The surface our binder covers is a stretch of helix, the long loop that follows it and a short strand. It belongs to the tail-completion protein of an unclassified Caudoviricetes phage, and the binder is a nanobody. None of these binders has been made or tested, so every structure and binding effect is a prediction.

Here is the target: MYSEINILIRKEINSKSITYKGSELEHVWISNQKTEDGPYAQVSTELADPVSQEVGFDASQNISGFIQFLVKLPESDTGLNYYVNEIAQQYFVAFPAQSKTVDGLTIEYLPSGRPLEGREAGYYTVTVRVGFNIYYCV

And here is the starting nanobody: QLQLVESGGGLVQAGGSMRLSCAASGFSDDFAMGWHRQAPGKQRELVAKIFDDSTYYDDSVKGRFTISRDNTKNTVYLQMNSLKVEDTAVYYCAARDLDGEPVENYWGQGTQVTVSS

Folding the sequences together gives this model.
Amino acid sequence: MYSEINILIRKEINSKSITYKGSELEHVWISNQKTEDGPYAQVSTELADPVSQEVGFDASQNISGFIQFLVKLPESDTGLNYYVNEIAQQYFVAFPAQSKTVDGLTIEYLPSGRPLEGREAGYYTVTVRVGFNIYYCV
Amino acid sequence: QLQLVESGGGLVQAGGSMRLSCAASGFSDDFAMGWHRQAPGKQRELVAKIFDDSTYYDDSVKGRFTISRDNTKNTVYLQMNSLKVEDTAVYYCAARDLDGEPVENYWGQGTQVTVSS
Repeated sequence: MYSEINILIRKEINSKSITYKGSELEHVWISNQKTEDGPYAQVSTELADPVSQEVGFDASQNISGFIQFLVKLPESDTGLNYYVNEIAQQYFVAFPAQSKTVDGLTIEYLPSGRPLEGREAGYYTVTVRVGFNIYYCV
Repeated sequence: QLQLVESGGGLVQAGGSMRLSCAASGFSDDFAMGWHRQAPGKQRELVAKIFDDSTYYDDSVKGRFTISRDNTKNTVYLQMNSLKVEDTAVYYCAARDLDGEPVENYWGQGTQVTVSS
């Protein structure tokens, strides 16, 4: 069940195309380490416990959560304020607030929250969170 | 053995057309395919990508290039029309296994496309 949801989320992310200055932005899962410098997005997911919508067998389940994209652009690059906002907009277009069915699971994307700009050593950053609900039968 | 076999590059005059092909083998049913290009002195850039019925195009090629896929042959095509000198680059086929980790592209050897004025 959770493994199928993790696979669905990976497929959703891997099927999208997010770019920085024309090159595809690398996505690195938080469980992995980046081995080279350069622009990338660190990806993580947070899942809540399932909430049953019906009692008995054939009851549907609802798992809520969000995907977090921590976009990291080298602080030595120029135009960073423009690019972090342009990248955030690409995520909003890639994950519009609507539902779709993938591999027998229905994922409902929620309206995106405000992106949050920041800094960390060597990078100018923006955090984009994409909320969702996933519906399935047990 | 994962394998990408590219074909179709060469020399063409501006305004002309060219079709690139890339055959994939050894991949699962859940993989995306696409084309990237690298001009001299530039970074490798995404041109077009296809997964299922979804397509992506870089703004510089929209309306001129068409990506398509033959699922019976696991082959992706890039039809390039109205070619411009700035389309000159080495074009690389890419495939991405959507079920696995890490999320990395597998790359073809590249094929040169040269557009003369």

We number sequentially along each chain, without an antibody numbering scheme. At the outset, the binder's CDR3 loop lies against target helix residues R10, K11 and N14, and CDR1 reaches K11 too. CDR2 sits near target S15 and S17, while the framework meets the target loop from G22 to E24. Each trial mutates the best design so far, which we call the incumbent.

## Trial 1: R96Q

We begin in CDR3 with R96Q, which ranks lower. The arginine forms a salt bridge with target E24, rests on N14 and hydrogen-bonds to its backbone. Glutamine is shorter and neutral, so it presumably cannot do all this, though the variant cannot be placed reliably.

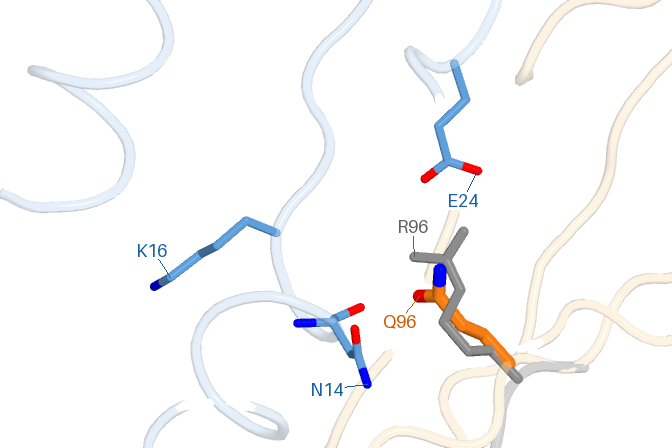
R96Q beside target N14, K16 and E24, with the old side chain in gray, the new one in orange and target residues in blue. Dashes in these pictures mark polar contacts in a single prediction; some don't hold up in repeat predictions, and the text doesn't count them.

## Trial 2: F51H and N105S

Pairing F51H in CDR2 with N105S in CDR3 is computed to be unfavorable. Binder F51 lies against target S15, while binder N105 only grazes target E24. The variant has no dependable pose, and we cannot say which mutation is responsible.

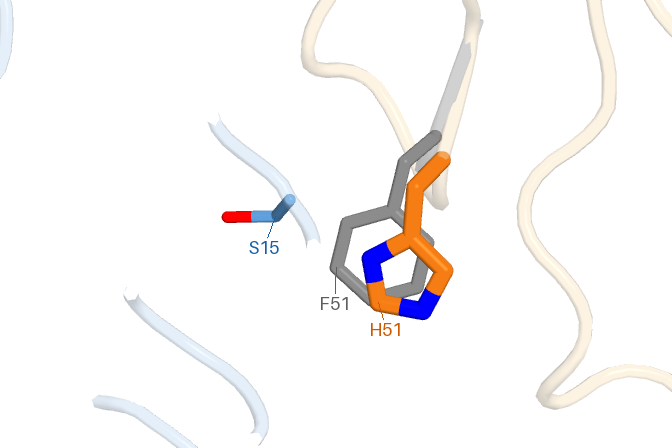
F51H next to target S15.

## Trial 3: F51Y and V103F

With F51Y in CDR2 and V103F in CDR3, the modelled interface improves. Tyrosine keeps the contact with target S15. At binder position 103, valine meets only target N14, whereas phenylalanine also reaches I13, K16, S17, I18, E24 and H27.

Binder R96 gains a hydrogen bond to the backbone of target K16, and the backbone of binder G100 gains one to target R10. In exchange, binder L46 loses its packing against target E24, and binder K49 and D99 lose their salt bridges. The broad ring is the likely benefit, but this trial cannot separate the mutations. We carry both forward.

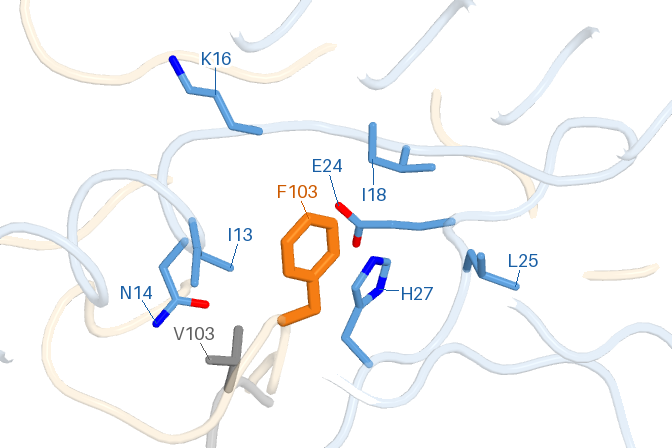
V103F among target I13, N14, K16, I18, E24 and H27, with the old binder laid onto the variant's pose.

## Trial 4: L98V

L98V, in CDR3, ranks below the new incumbent. Like leucine, valine touches target K11 and N14 and hydrogen-bonds through its backbone to N14. Nearby, binder D99 settles against target K11, while binder F103 loses target I18. The shorter side chain may change how the loop sits.

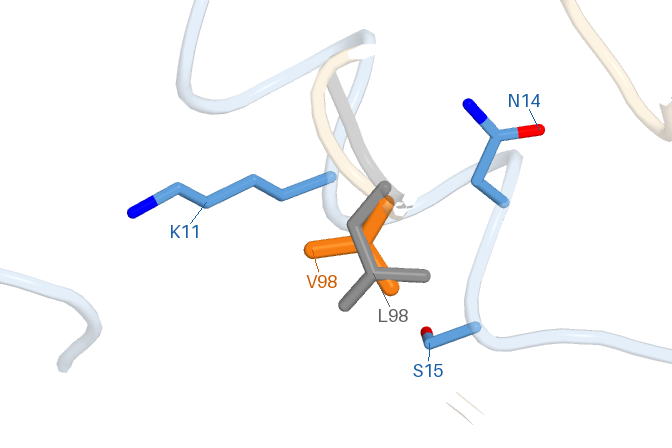
L98V beside target K11, N14 and S15.

## Trial 5: Y51N and R96W

Combine Y51N in CDR2 with R96W in CDR3, and the design ranks far lower, with no trustworthy placement. We remove both the ring that rests on target S15 and the arginine that links target N14, K16 and E24. Bulky, neutral tryptophan seems ill suited to that polar job, but either mutation could contribute.

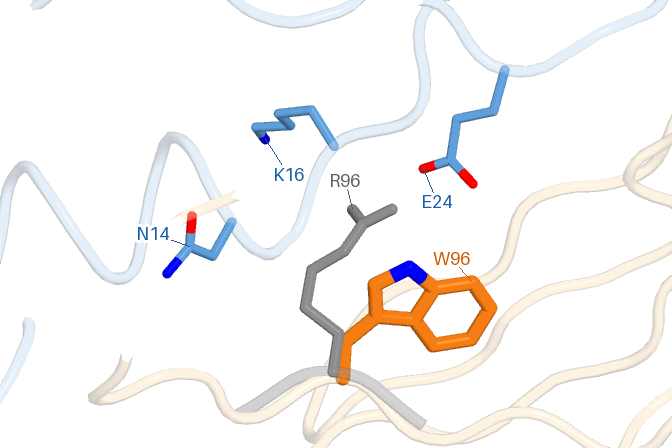
R96W with target N14, K16 and E24.

## Trial 6: D99T

D99T, in CDR3, is computed to be favorable. In the incumbent, the aspartate merely brushes target I7, R10 and K11, its original salt bridge to K11 already gone. Threonine packs against K11, plausibly because its methyl group suits the hydrocarbon stem of lysine. Remember that lysine offers a nonpolar surface as well as a charge. This design becomes the incumbent.

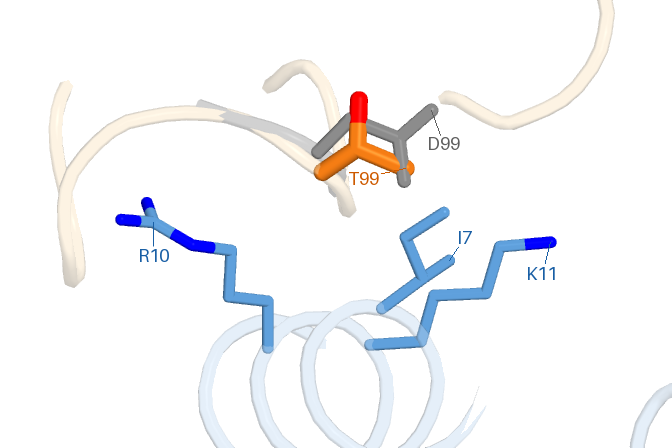
D99T near target I7, R10 and K11.

## Trial 7: K49E

Reversing a CDR2 charge with K49E is computed to be strongly unfavorable. The lysine donates hydrogen bonds to the backbone of target N14 and K16. A glutamate side chain cannot, and it might also be repelled by target E24. That remains an inference, because the variant's position is uncertain.

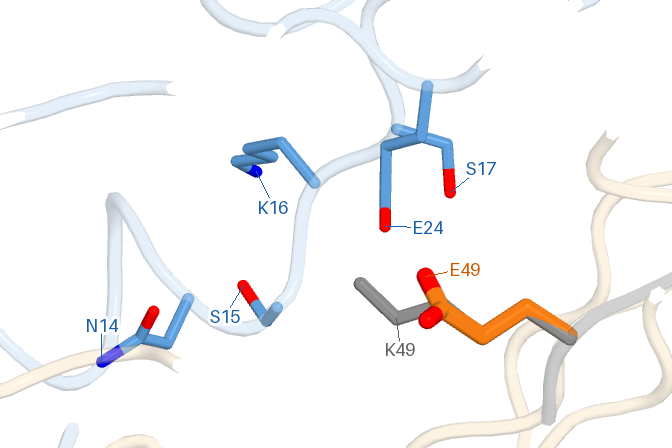
K49E in the incumbent's pose, with target N14, S15, K16, S17 and E24.

## Trial 8: L98H

Back in CDR3, L98H makes the modelled interface deteriorate sharply. Histidine still touches target K11, but gives up leucine's packing on N14 and its backbone hydrogen bonds to K11 and N14. Binder Y56, T99 and G100 lose contacts too, suggesting that a rigid, polar ring fits poorly against this helix.

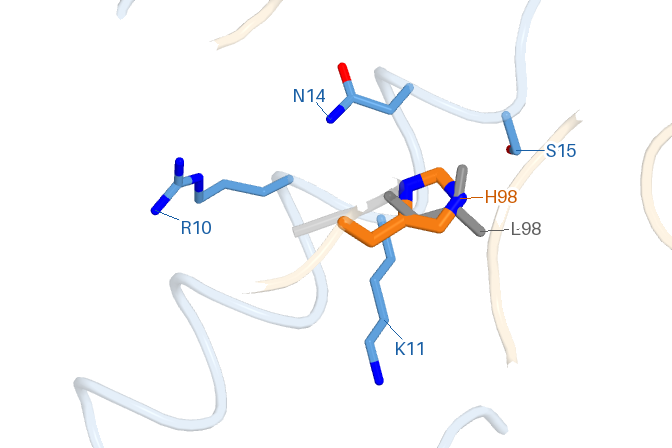
L98H alongside target R10, K11, N14 and S15.

## Trial 9: L98V

L98V returns, now with binder T99 next door, and ranks lower. Valine preserves the packing and backbone hydrogen bonds with target K11 and N14, so the contacts do not explain the drop.

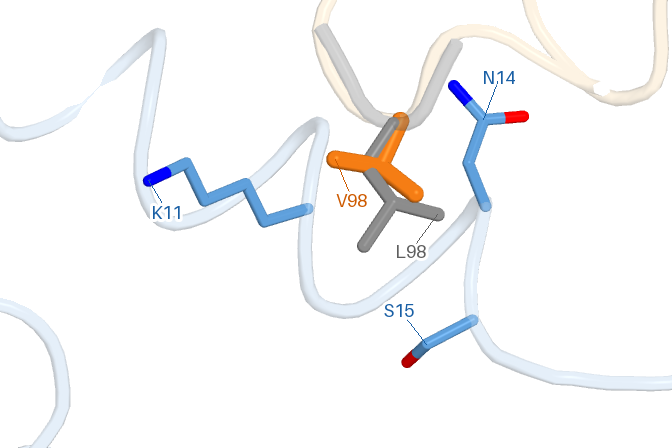
L98V shown with target K11, N14 and S15.

## Trial 10: G100L

The CDR3 mutation G100L ranks much lower. The glycine backbone hydrogen-bonds to target R10 and N14, whereas leucine hardly reaches R10. The binder shifts, gaining contacts with target E24 and R10 elsewhere but losing framework contacts with target T19, G22 and S23. Glycine probably permits a loop shape or a close approach that leucine cannot match.

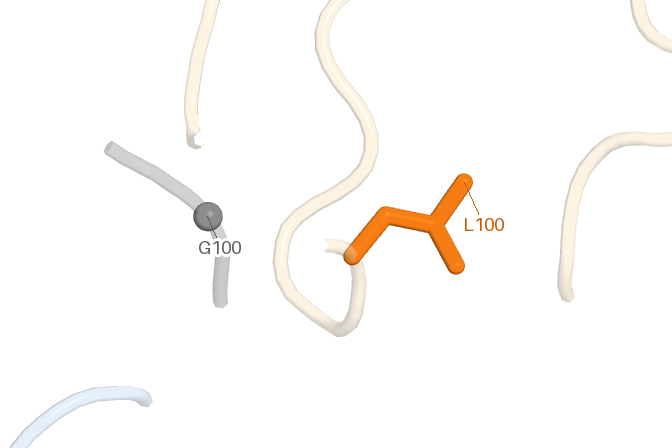
G100L, with no target residue close enough to be drawn.

## Trial 11: F103V

When F103V restores the original CDR3 valine, the modelled interface deteriorates greatly. Packing that spans the target's helix, loop and strand shrinks to N14 alone. Binder R96 and G100 also lose hydrogen bonds, although binder K49 regains its salt bridge with target E24. Since binder Y51 stays in place, this trial isolates the phenylalanine and shows that the incumbent depends on it.

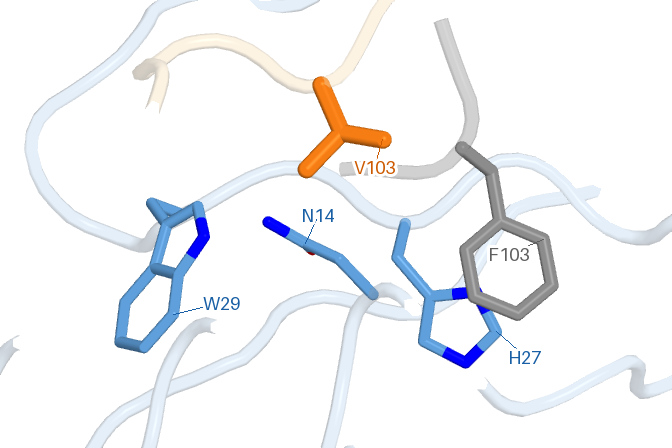
F103V near target N14, H27 and W29, with the old binder laid onto the variant's pose.

## Trial 12: D52R

D52R, a charge reversal in CDR2, ranks far below the incumbent. Neither side chain makes a lasting contact with the target, and binder K49 even gains a hydrogen bond to target S17. The contacts leave this result unexplained.

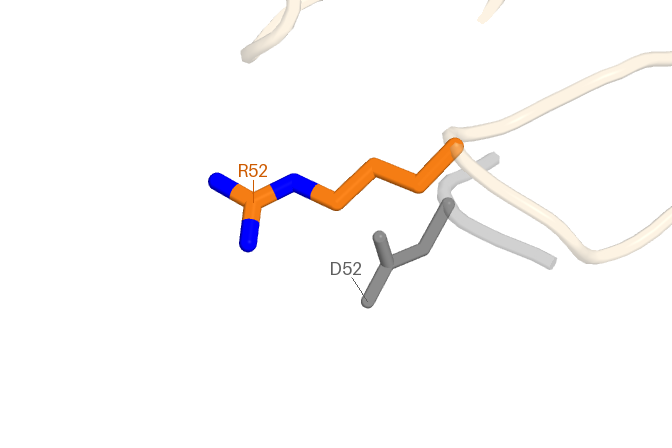
D52R, with no target residue near enough to appear.

## Trial 13: R96K

R96K keeps the positive charge in CDR3 and is computed to be highly unfavorable. Lysine retains the salt bridge with target E24 and the packing on N14, but loses the hydrogen bonds to the backbone of N14 and K16. Binder G100 loses its hydrogen bonds too, and new salt bridges from binder K49 and E101 do not compensate. So charge alone seems insufficient: arginine's flat guanidinium group can donate hydrogen bonds across a wider span than lysine's amine.

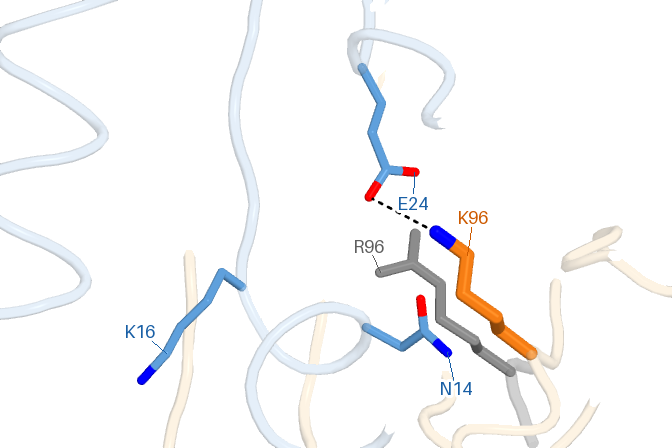
R96K beside target N14, K16 and E24.

## Trial 14: L98F and E101Q

Together, the CDR3 mutations L98F and E101Q rank far lower. In the incumbent, L98 sits against target K11 and N14, and binder E101 hydrogen-bonds to target N32. A ring might crowd the helix, but without a credible pose, or either mutation tried alone, we cannot assign the loss.

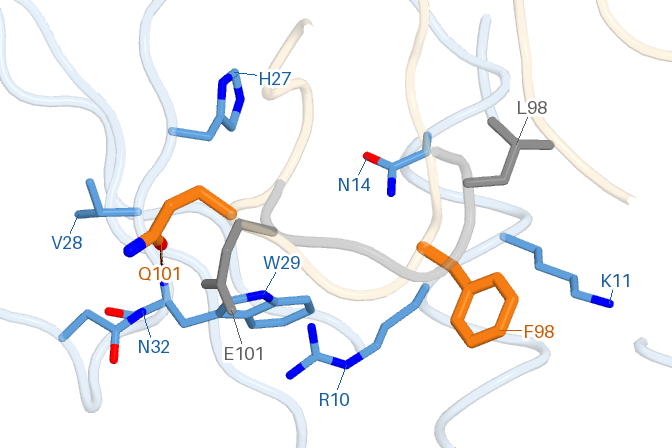
L98F and E101Q with target R10, K11, N14, H27, W29 and N32.

## Trial 15: L98I

With L98I, which swaps the CDR3 leucine for its isomer, the modelled interface deteriorates. Isoleucine keeps the packing on target K11 and N14 and adds S15. However, the backbone hydrogen bond with K11 disappears, and binder F103 loses target S17. Like valine, isoleucine branches next to the backbone, which may suit this spot less well.

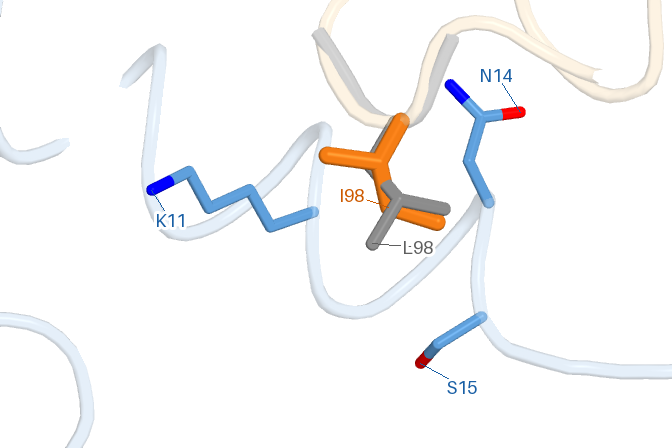
L98I next to target K11, N14 and S15.

## Trial 16: Y56K

In CDR2, Y56K is computed to be very unfavorable. Tyrosine rests against target S17, while the lysine variant finds no convincing placement. A flexible, charged chain is probably a poor substitute for a flat ring against this loop.

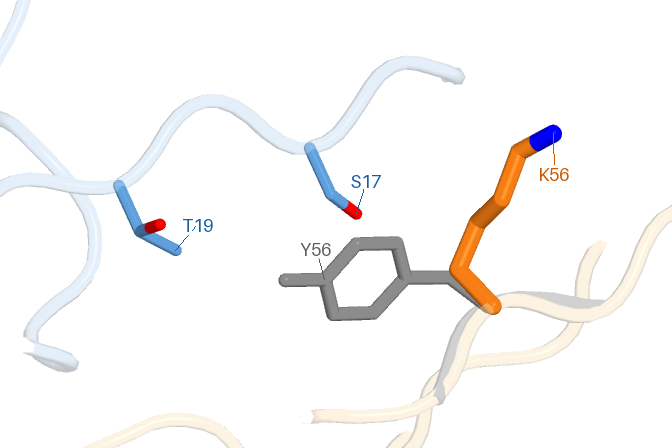
Y56K in the incumbent's pose, beside target S17 and T19.

## Trial 17: F103L

F103L, in CDR3, ranks much lower. Leucine touches target N14, H27 and W29, but leaves I13, K16, S17, I18 and E24, and the backbone hydrogen bond to N14 is gone. Taken with the valine result, this suggests that being hydrophobic is not enough, and that the ring's size and flatness matter.

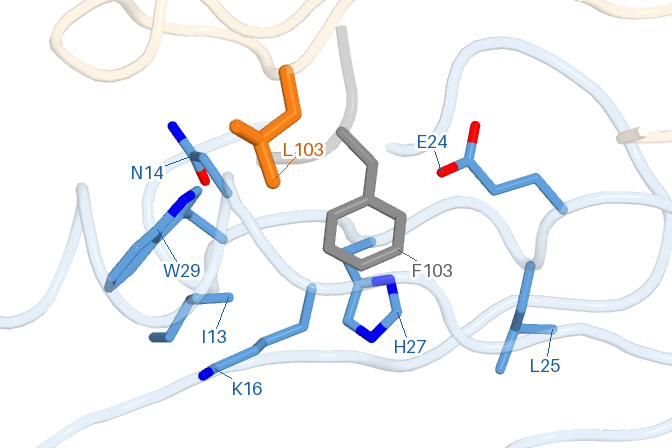
F103L among target I13, N14, K16, E24, H27 and W29.

## Trial 18: L98K

Placing a charge in CDR3 with L98K gives a design that ranks lower. Lysine still lies against target K11, but now like charges are close together, and binder D30 loses its salt bridge to that residue. The backbone hydrogen bond with target K11 and the packing on N14 also go, while binder L46 and K49 regain contact with target E24. Repulsion plausibly adds to the cost of losing leucine's shape.

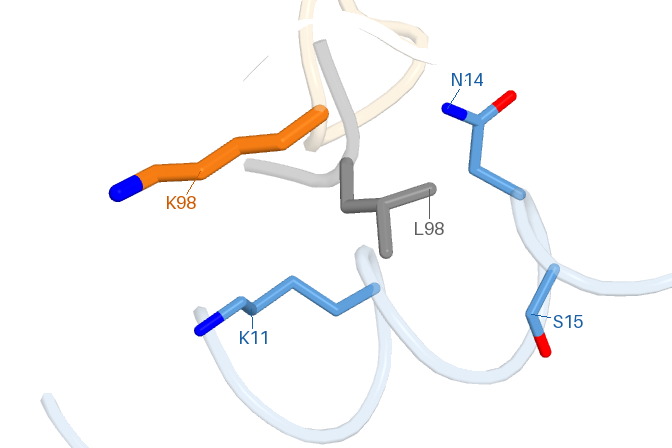
L98K near target K11, N14 and S15.

## What this target wants

The best design is the one from trial 6, carrying F51Y, D99T and V103F. It ranks far higher than the start, and its predicted interface is moderately confident.

Here is its sequence: QLQLVESGGGLVQAGGSMRLSCAASGFSDDFAMGWHRQAPGKQRELVAKIYDDSTYYDDSVKGRFTISRDNTKNTVYLQMNSLKVEDTAVYYCAARDLTGEPFENYWGQGTQVTVSS

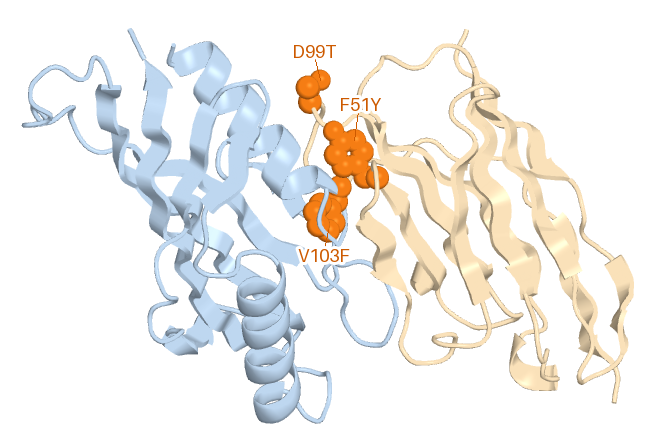
The whole final complex, with the target in pale blue, the binder in pale orange and the side chains that differ from the start as orange spheres.

The predictions favor a binder that surrounds target N14 with close packing and hydrogen bonds. In CDR3, that means phenylalanine at 103 to span helix, loop and strand, and arginine at 96 to join target E24 to the backbone of N14 and K16. Along the helix, they prefer the binder's leucine at 98 to every replacement tried, threonine to aspartate at 99, and glycine to leucine at 100.

In CDR2, they favor lysine at 49 as a donor to the target backbone, and tyrosine at 56 against target S17. Binder Y51 covers target S15, although its own contribution is never isolated. Binder D30 pairs with target K11, and framework residues R44, E45 and L46 hold the target loop, but no trial varies them.

What the predictions discourage is a smaller aliphatic side chain at binder position 103, lysine or glutamine at 96, and charge reversal at 49 or 52, even though 52 makes no steady contact. At 98, they disfavor histidine, branching next to the backbone and a positive charge facing target K11. Several lower-ranking variants gain salt bridges, so on this surface the predictions favor preserving shape and backbone hydrogen bonds over collecting charge pairs.